User: The target is the Type VII secretion system protein EssD-like domain-containing protein from Brachyspira.

Target sequence: MKKYIFYLMSIFFLLSCKTSMVYNIKGNDDRSHFVKIDRVEYLKPNIKYNIDGTEYNTDTLSRIYKVTRKNSLILSNAKRNNYAQKKIVELYGIKGCDHGGHIIGRQFGGSPNIDNLIPINKSLNIGEMRKTEMEWRDNLNEGNEIKDIIINIEYIYTNMRPNIIKINYTVEKYNTNYKVIKIFTNIAETNN

Starting nanobody, numbered sequentially: QVQLQESGGGLVQAGGSLRLSCAVSGSTSNILKMGWYRQAPGKQREFVASINFNGYITYRDSVKGRFTISRDNAKNTVYLQMNSLKPEDTAVYYCNARLQSSDVDEPGGRYWGQGTQVTVSS

The two are predicted to dock like this:
């Protein structure tokens, strides 16, 4: 009797915990992964969305916590969206200290919208993050590939500003490959 | 399955030109990029040029300005126009296609042609 009740409770728990909505975004007019509150767009919580071969995951607080891309990055001539970059800092960053940083850079065809933006410390953004993107670009320009990308974004408790950014990827040459792991602390600077 | 067939190689004097072609057959809807590599005797295969599905073009520095890659999507054919050829361009030229990885059961892949010889005499 108790064994069957425990078994039924376990099945119910598994079923109730395991589903996230998945959105395959089709062009700039597809806004289905957003919700509007007072005319402002926010990412939906607990979703997965795919943009041009890149998969993004949001947690229960609508924070982007994991971004994956199986296929190689592709160089692009896409332009930035200054409004969205300012908006993400206003929402979740430290004004004057952070940049609106792209998770997948615009030179690699990453989305210009808040669905691909996080607040990043200015020095990290123009320093080690830029250096990493330059390494990617240099490899792509040599005919190599940057693939199997996993970006984990970690937060402290309910803080909406990223604390740690972990980047894993594979550099594939025509006959060899190797994995790279980079870990960055997104230092929260204080205005004095 | 994708198959690649190169043509247009041959013997040419320094300063001359050749146009290589790569015809693609089979399932082509998932091609991420196409390009050319070359391999001289005793050396590693090296990148020459590529064109991706959004039209972005990349060249090896030593061929930039002399070589032009182009694509005819209607014919599923990629071309390499080689001008101002030098003896150091002598190699077997290989066409390459990178296919997009999809679900678990359909891994992407890198597909190669058999190669076409280009010989540039001094």

Advisor: Every structure and outcome here comes from computation, with nothing measured in an experiment.

User: Round one is F53L/R98K. The binder's Phe53 rests on the target's Ile74, and its Arg98 forms salt bridges with the target's Glu145 and Glu172, near Lys147. What happens?

Advisor: The pair scores below the starting design, which remains the incumbent. No reliable pose emerges. Lysine keeps the charge but may bridge two carboxylates less well than arginine, though either replacement could be responsible.

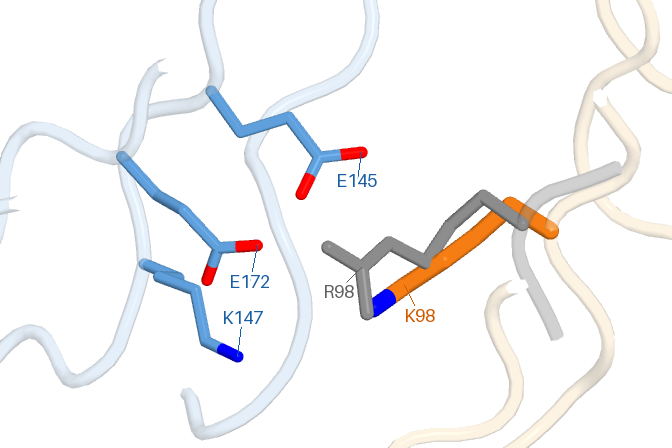
R98K, laid onto the earlier pose, is shown with the old side chain in gray, the new in orange, and target Glu145, Lys147 and Glu172 in blue. The close-ups each come from a single predicted structure, whose polar contacts are dashed; a bond that most other predictions lack is treated as absent in the text.

User: What about N54M/Q100N? Binder Asn54 grazes target Ile74, Leu75 and Ser76, and binder Gln100 grazes target Asn71.

Advisor: The calculation disfavors it and leaves the binder's placement uncertain. Such faint original contacts do not explain the loss.

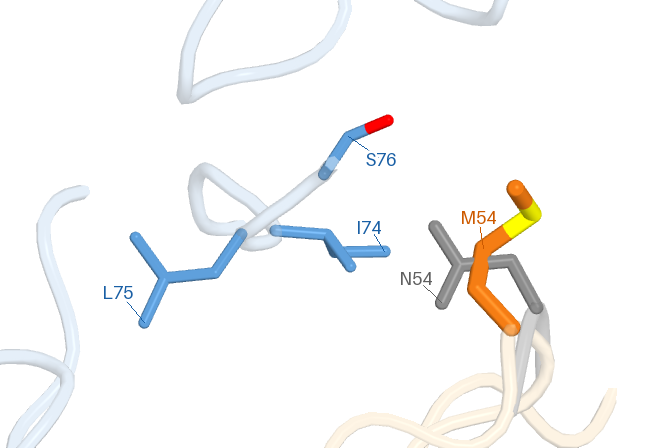
N54M is shown with target Ile74, Leu75 and Ser76.

User: And Y56V? This CDR2 tyrosine lies against the target's Leu75, Ser76 and Asn77.

Advisor: It is predicted to be deleterious. The pose is unresolved, but valine is probably too small to cover the three loop residues that the ring spans.

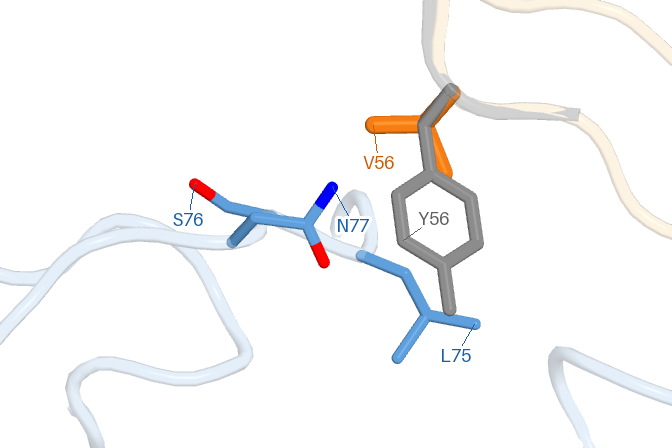
Y56V, laid onto the earlier pose, is shown with target Leu75, Ser76 and Asn77.

User: Next is R110L, at a CDR3 arginine that pairs with target Glu145 and Glu172.

Advisor: This scores below the incumbent, with no dependable pose. Leucine cannot form salt bridges, so this acidic patch likely loses a charge partner.

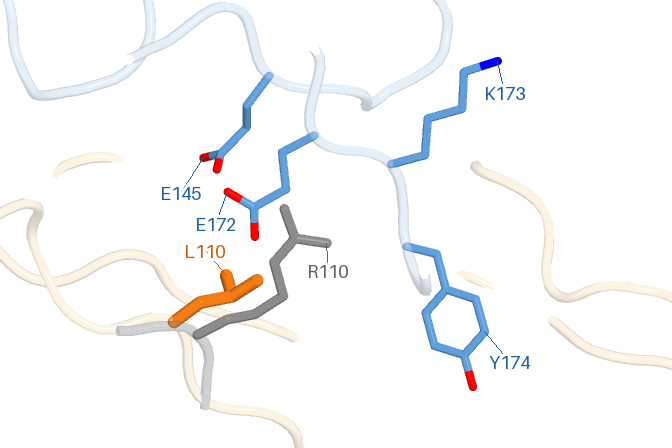
R110L is shown with target Glu145, Glu172, Lys173 and Tyr174.

User: How does K33L/N52E fare? Binder Lys33 has a salt bridge to target Glu145, and binder Asn52 sits against target Ile74.

Advisor: It is disfavored, and the complex cannot be modelled with confidence. Removing a salt bridge and putting a charge beside a hydrophobic side chain are both plausible costs.

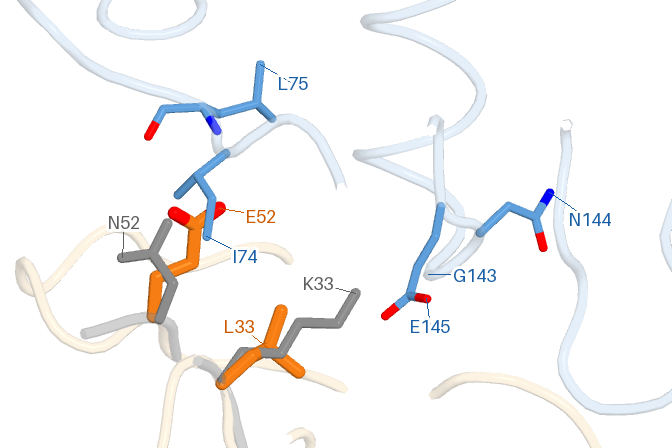
K33L/N52E, laid onto the earlier pose, is shown with target Ile74, Leu75, Gly143, Asn144 and Glu145.

User: What about N52Q, at that same asparagine against target Ile74?

Advisor: It scores far above the starting design and becomes the incumbent. Gln52 packs against both Ile74 and Leu75 of the target and hydrogen-bonds to the Leu75 backbone. One extra methylene apparently brings the amide within reach of that backbone.

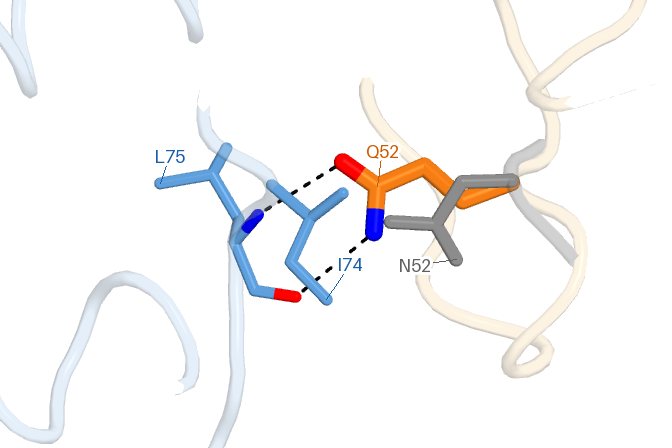
N52Q is shown with target Ile74 and Leu75.

User: Then comes Q52N/L99V. Binder Gln52 has those contacts, while binder Leu99 only brushes target Asn71.

Advisor: The calculation strongly disfavors it, and the pose becomes uncertain. Returning to the shorter amide probably forfeits the backbone bond, although Val99 may contribute.

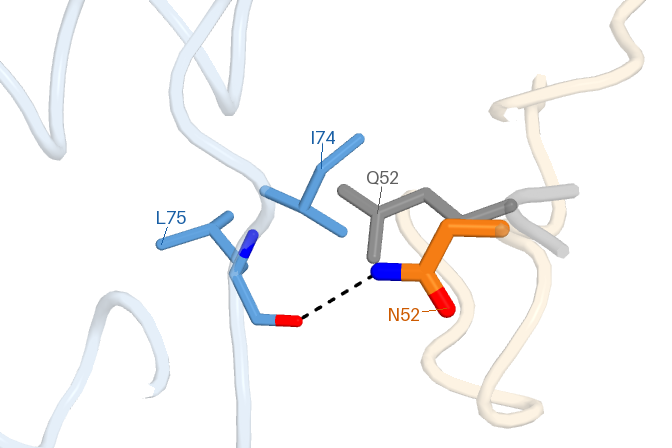
Q52N is shown with target Ile74 and Leu75.

User: And F53S/V104P? Binder Phe53 leans on target Ile74, and binder Val104 has no consistent contact.

Advisor: The pair is predicted to be neutral, so the incumbent stays. Ser53 makes no lasting contact, and Pro104 grazes target Lys70. Binder Leu32 and Lys33 also stop packing against target Asn71 and Glu145, respectively. The ring at 53 seems dispensable, at least in this combination.

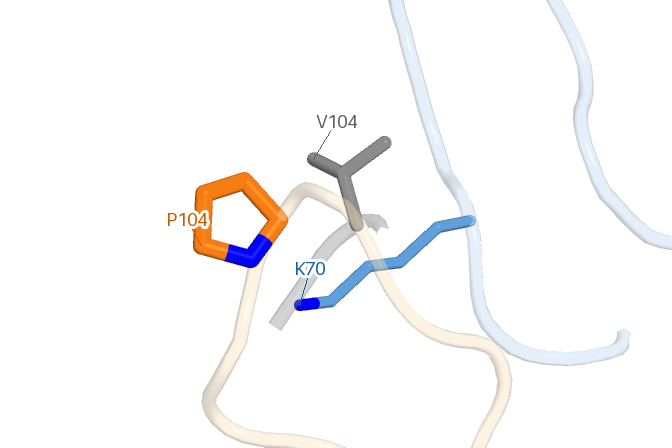
V104P is shown with target Lys70.

User: What does Q52L do? The glutamine packs against target Ile74 and Leu75 and bonds to the latter's backbone.

Advisor: It falls far below the incumbent, without a trustworthy pose. Leucine could offer hydrophobic contact, but its side chain cannot hydrogen-bond. This suggests that the position needs a polar tip as well as reach.

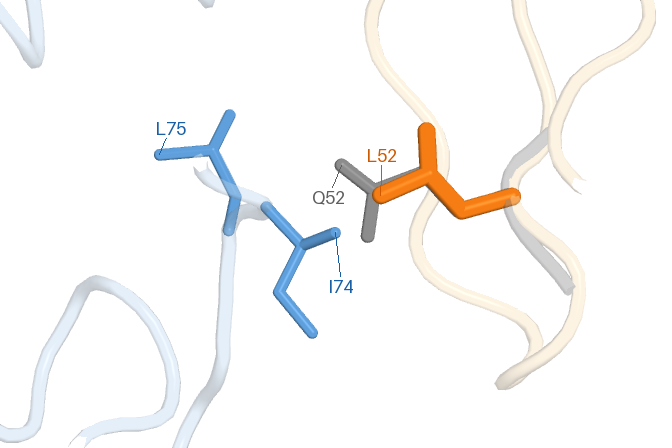
Q52L, laid onto the earlier pose, is shown with target Ile74 and Leu75.

User: Next is N54G/R98A. Binder Asn54 now hydrogen-bonds to the target's Leu75 backbone, and binder Arg98 bridges target Glu145 and Glu172.

Advisor: The predicted effect is strongly deleterious, and no clear pose forms. Both polar side chains are stripped away, so the cost could lie with the hydrogen bond, the salt bridges or both.

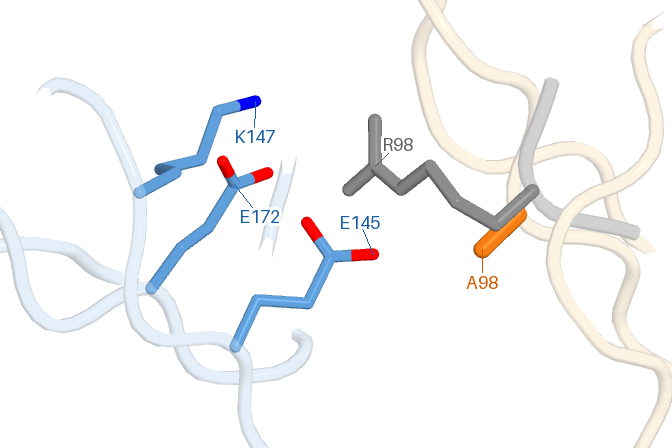
R98A is shown with target Glu145, Lys147 and Glu172.

User: How about Y56E/D103S? Binder Tyr56 covers target Leu75 through Asn77, and binder Asp103 just reaches target Lys70.

Advisor: This pair scores far below the incumbent and cannot be placed reliably. As with valine, losing the broad ring is a likely cause, though Ser103 also removes a negative charge near the target's lysine.

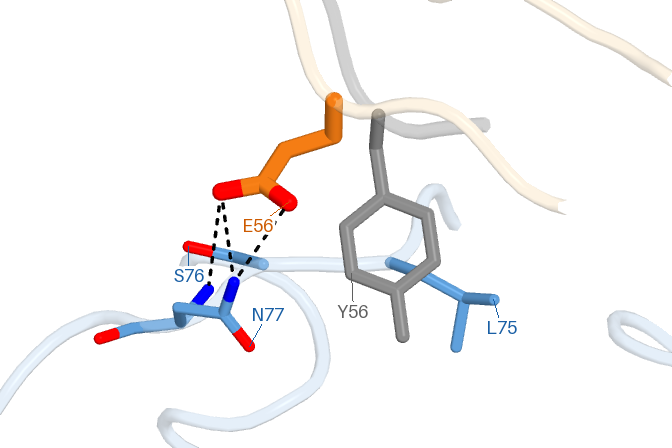
Y56E is shown with target Leu75, Ser76 and Asn77.

User: And V104P by itself, at the valine with no consistent target contact?

Advisor: The calculation disfavors it. Pro104 skims target Lys70, and binder Lys33 loses its packing against target Glu145. Proline may constrain CDR3 unhelpfully. Since F53S/V104P is neutral, Ser53 seems to offset this cost, for reasons the contacts do not reveal.

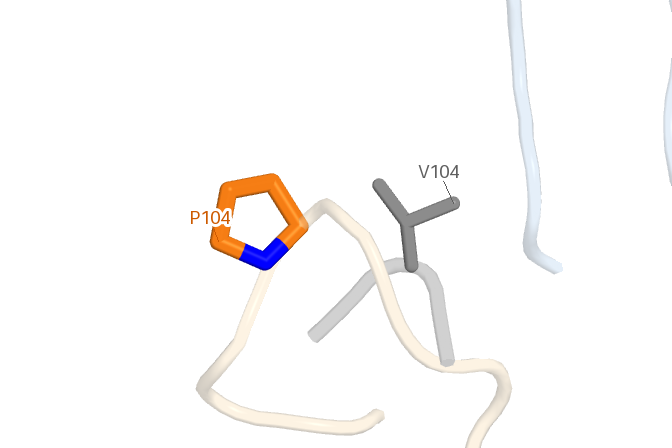
V104P is shown with the old binder laid onto the new pose and no target residue near enough to draw.

User: What about I57L/R110K? Binder Ile57 has no regular target contact, and binder Arg110 pairs with target Glu145 and Glu172.

Advisor: The pair is predicted to be beneficial and becomes the incumbent. Leu57 likewise makes no regular contact. Lys110 gives up Glu145 but keeps the Glu172 salt bridge, packs against that residue and bonds to the target's Lys173 backbone. Binder Lys33 gains a bond to the target's Gly143 backbone, while binder Leu32 leaves target Asn71. Lysine retains the charge that leucine lacks and may fit better than arginine, but neither replacement is tested alone.

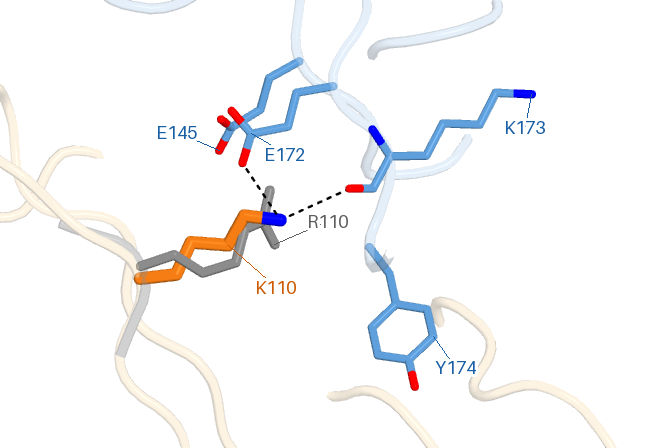
R110K is shown with target Glu145, Glu172, Lys173 and Tyr174.

User: Then Q100K, where the binder's glutamine now rests on target Asn71?

Advisor: It scores above the incumbent and takes its place. Lys100 only grazes Asn71, binder Leu32 regains contact with that residue, and binder Lys33 loses packing against target Glu145. These shifts offer no clear explanation for the gain.

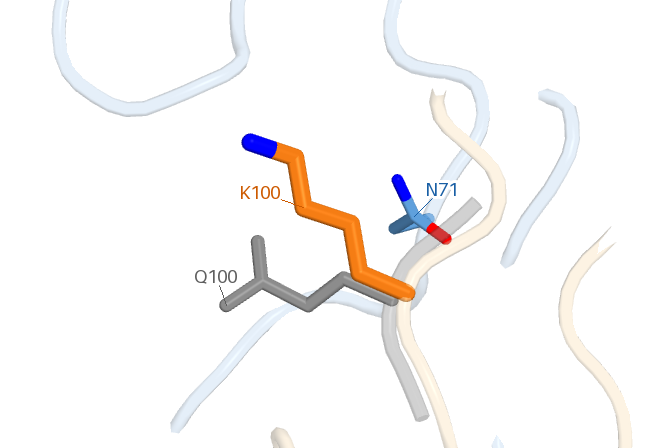
Q100K is shown with target Asn71.

User: What happens with K33R? This CDR1 lysine forms a salt bridge with target Glu145.

Advisor: It is disfavored. Arg33 hydrogen-bonds to the target's Gly143 backbone but lacks the salt bridge. The bulkier group presumably cannot position its charge as well, so charge alone seems insufficient here.

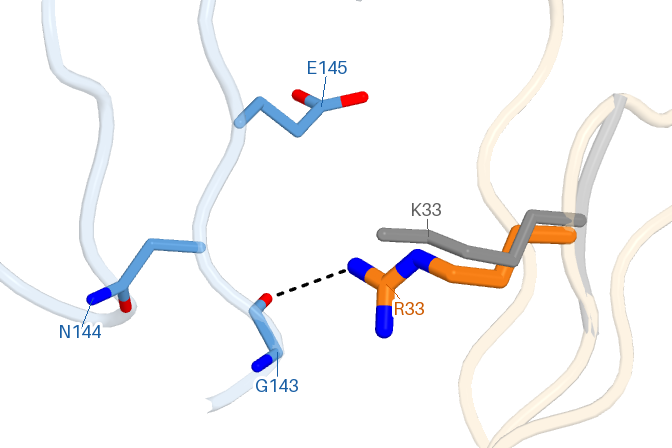
K33R is shown with target Gly143, Asn144 and Glu145.

User: And T58I/L99R? Binder Thr58 sits against target Asn141, and binder Leu99 brushes target Asn71.

Advisor: The calculation favors the pair, making it the incumbent. Ile58 contacts target Leu75 as well as Asn141, while Arg99 has no stable contact. Binder Leu32 moves from target Asn71 to Ile74, binder Lys33 packs against Glu145 again, and binder Lys110 loses its bond to the Lys173 backbone. Added hydrophobic contact with Leu75 is a plausible reason, though Arg99 could act indirectly.

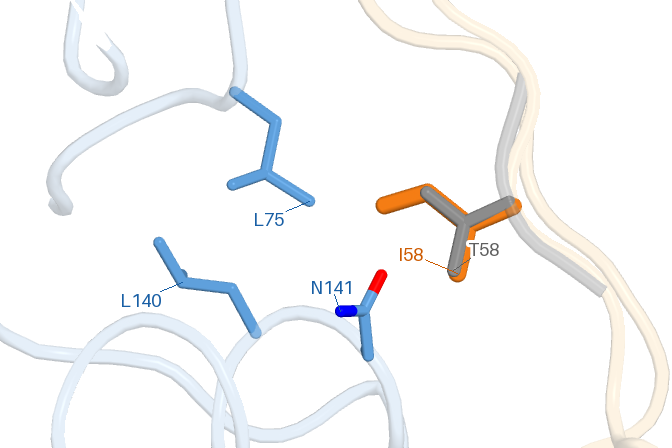
T58I is shown with target Leu75, Leu140 and Asn141.

User: What about N54R, at the asparagine bonded to the target's Leu75 backbone?

Advisor: It is predicted to be deleterious. Arg54 forms a salt bridge with the target's Asp52, but the backbone bond disappears, and the binder's Gln52 stops packing against Leu75. The new charge pair apparently does not repay the looser hold on this loop.

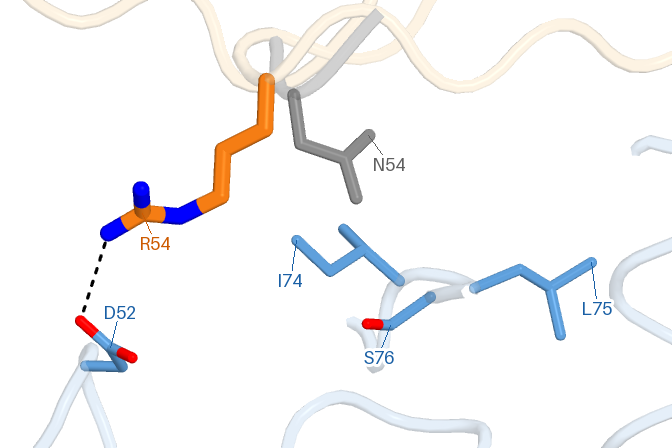
N54R is shown with target Asp52, Ile74, Leu75 and Ser76.

User: And I58L/K100H? Binder Ile58 touches target Leu75 and Asn141, and binder Lys100 now lies against target Asn71.

Advisor: The pair scores far below the incumbent. Both new residues keep the same partners, so the contacts do not account for the drop. Altered branching at 58 or reduced positive charge at 100 might matter.

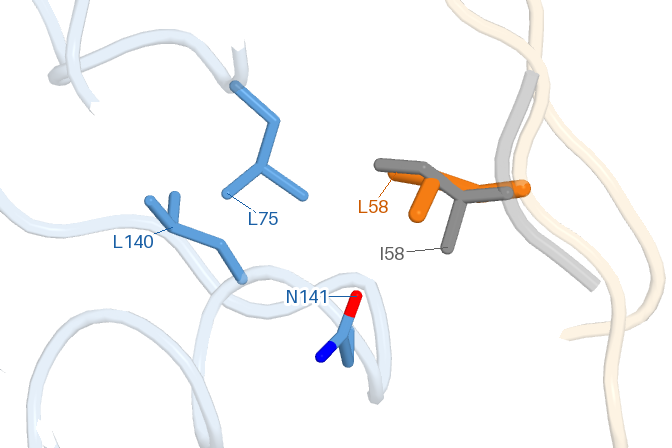
I58L is shown with target Leu75, Leu140 and Asn141.

User: Which design comes out best overall?

Advisor: The one carrying N52Q/I57L/T58I/L99R/Q100K/R110K, which scores far above the start and has a confidently predicted interface.

Its sequence is: QVQLQESGGGLVQAGGSLRLSCAVSGSTSNILKMGWYRQAPGKQREFVASIQFNGYLIYRDSVKGRFTISRDNAKNTVYLQMNSLKPEDTAVYYCNARRKSSDVDEPGGKYWGQGTQVTVSS

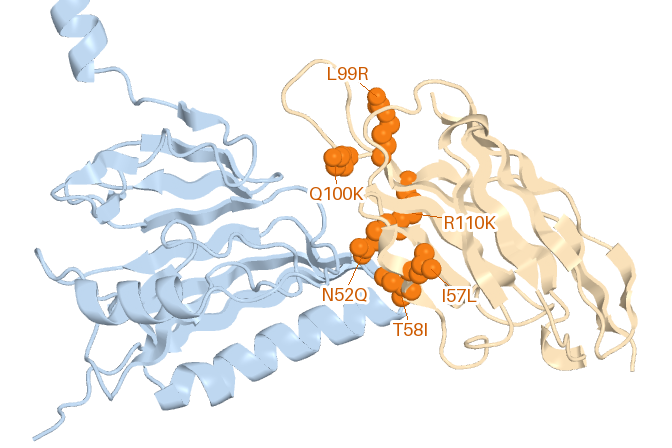
The final complex shows the target in pale blue, the binder in pale orange, and side chains that differ from the start as orange spheres.

User: What does this target want from a binder?

Advisor: The predictions favor a close hold on the target loop from Ile74 to Asn77. The clearest preference is for glutamine at binder position 52, long enough and polar enough to bond to the Leu75 backbone. Asn54 bonds to the same backbone, and Tyr56 supplies a broad ring. Ile58 adds hydrophobic contact, though its benefit is seen only alongside Arg99.

The target's Glu145 and Glu172 call for positive side chains, supplied by binder Lys33, Arg98 and Lys110. Lysine is preferred to arginine at 33, while the evidence for Arg98 and Lys110 comes from paired replacements. Binder Lys100, beside target Asn71, is also favored. The binder's framework completes the modelled interface, with Tyr37 and Phe47 at target Gly143, and Arg45 and Trp112 at target Tyr174, but these positions are untested.

The calculation argues against shortening binder residue 52 or removing its amide, losing the ring at 56, removing positive charge opposite the glutamates, and introducing Pro104 alone. It also disfavors trading Asn54's backbone bond for a salt bridge.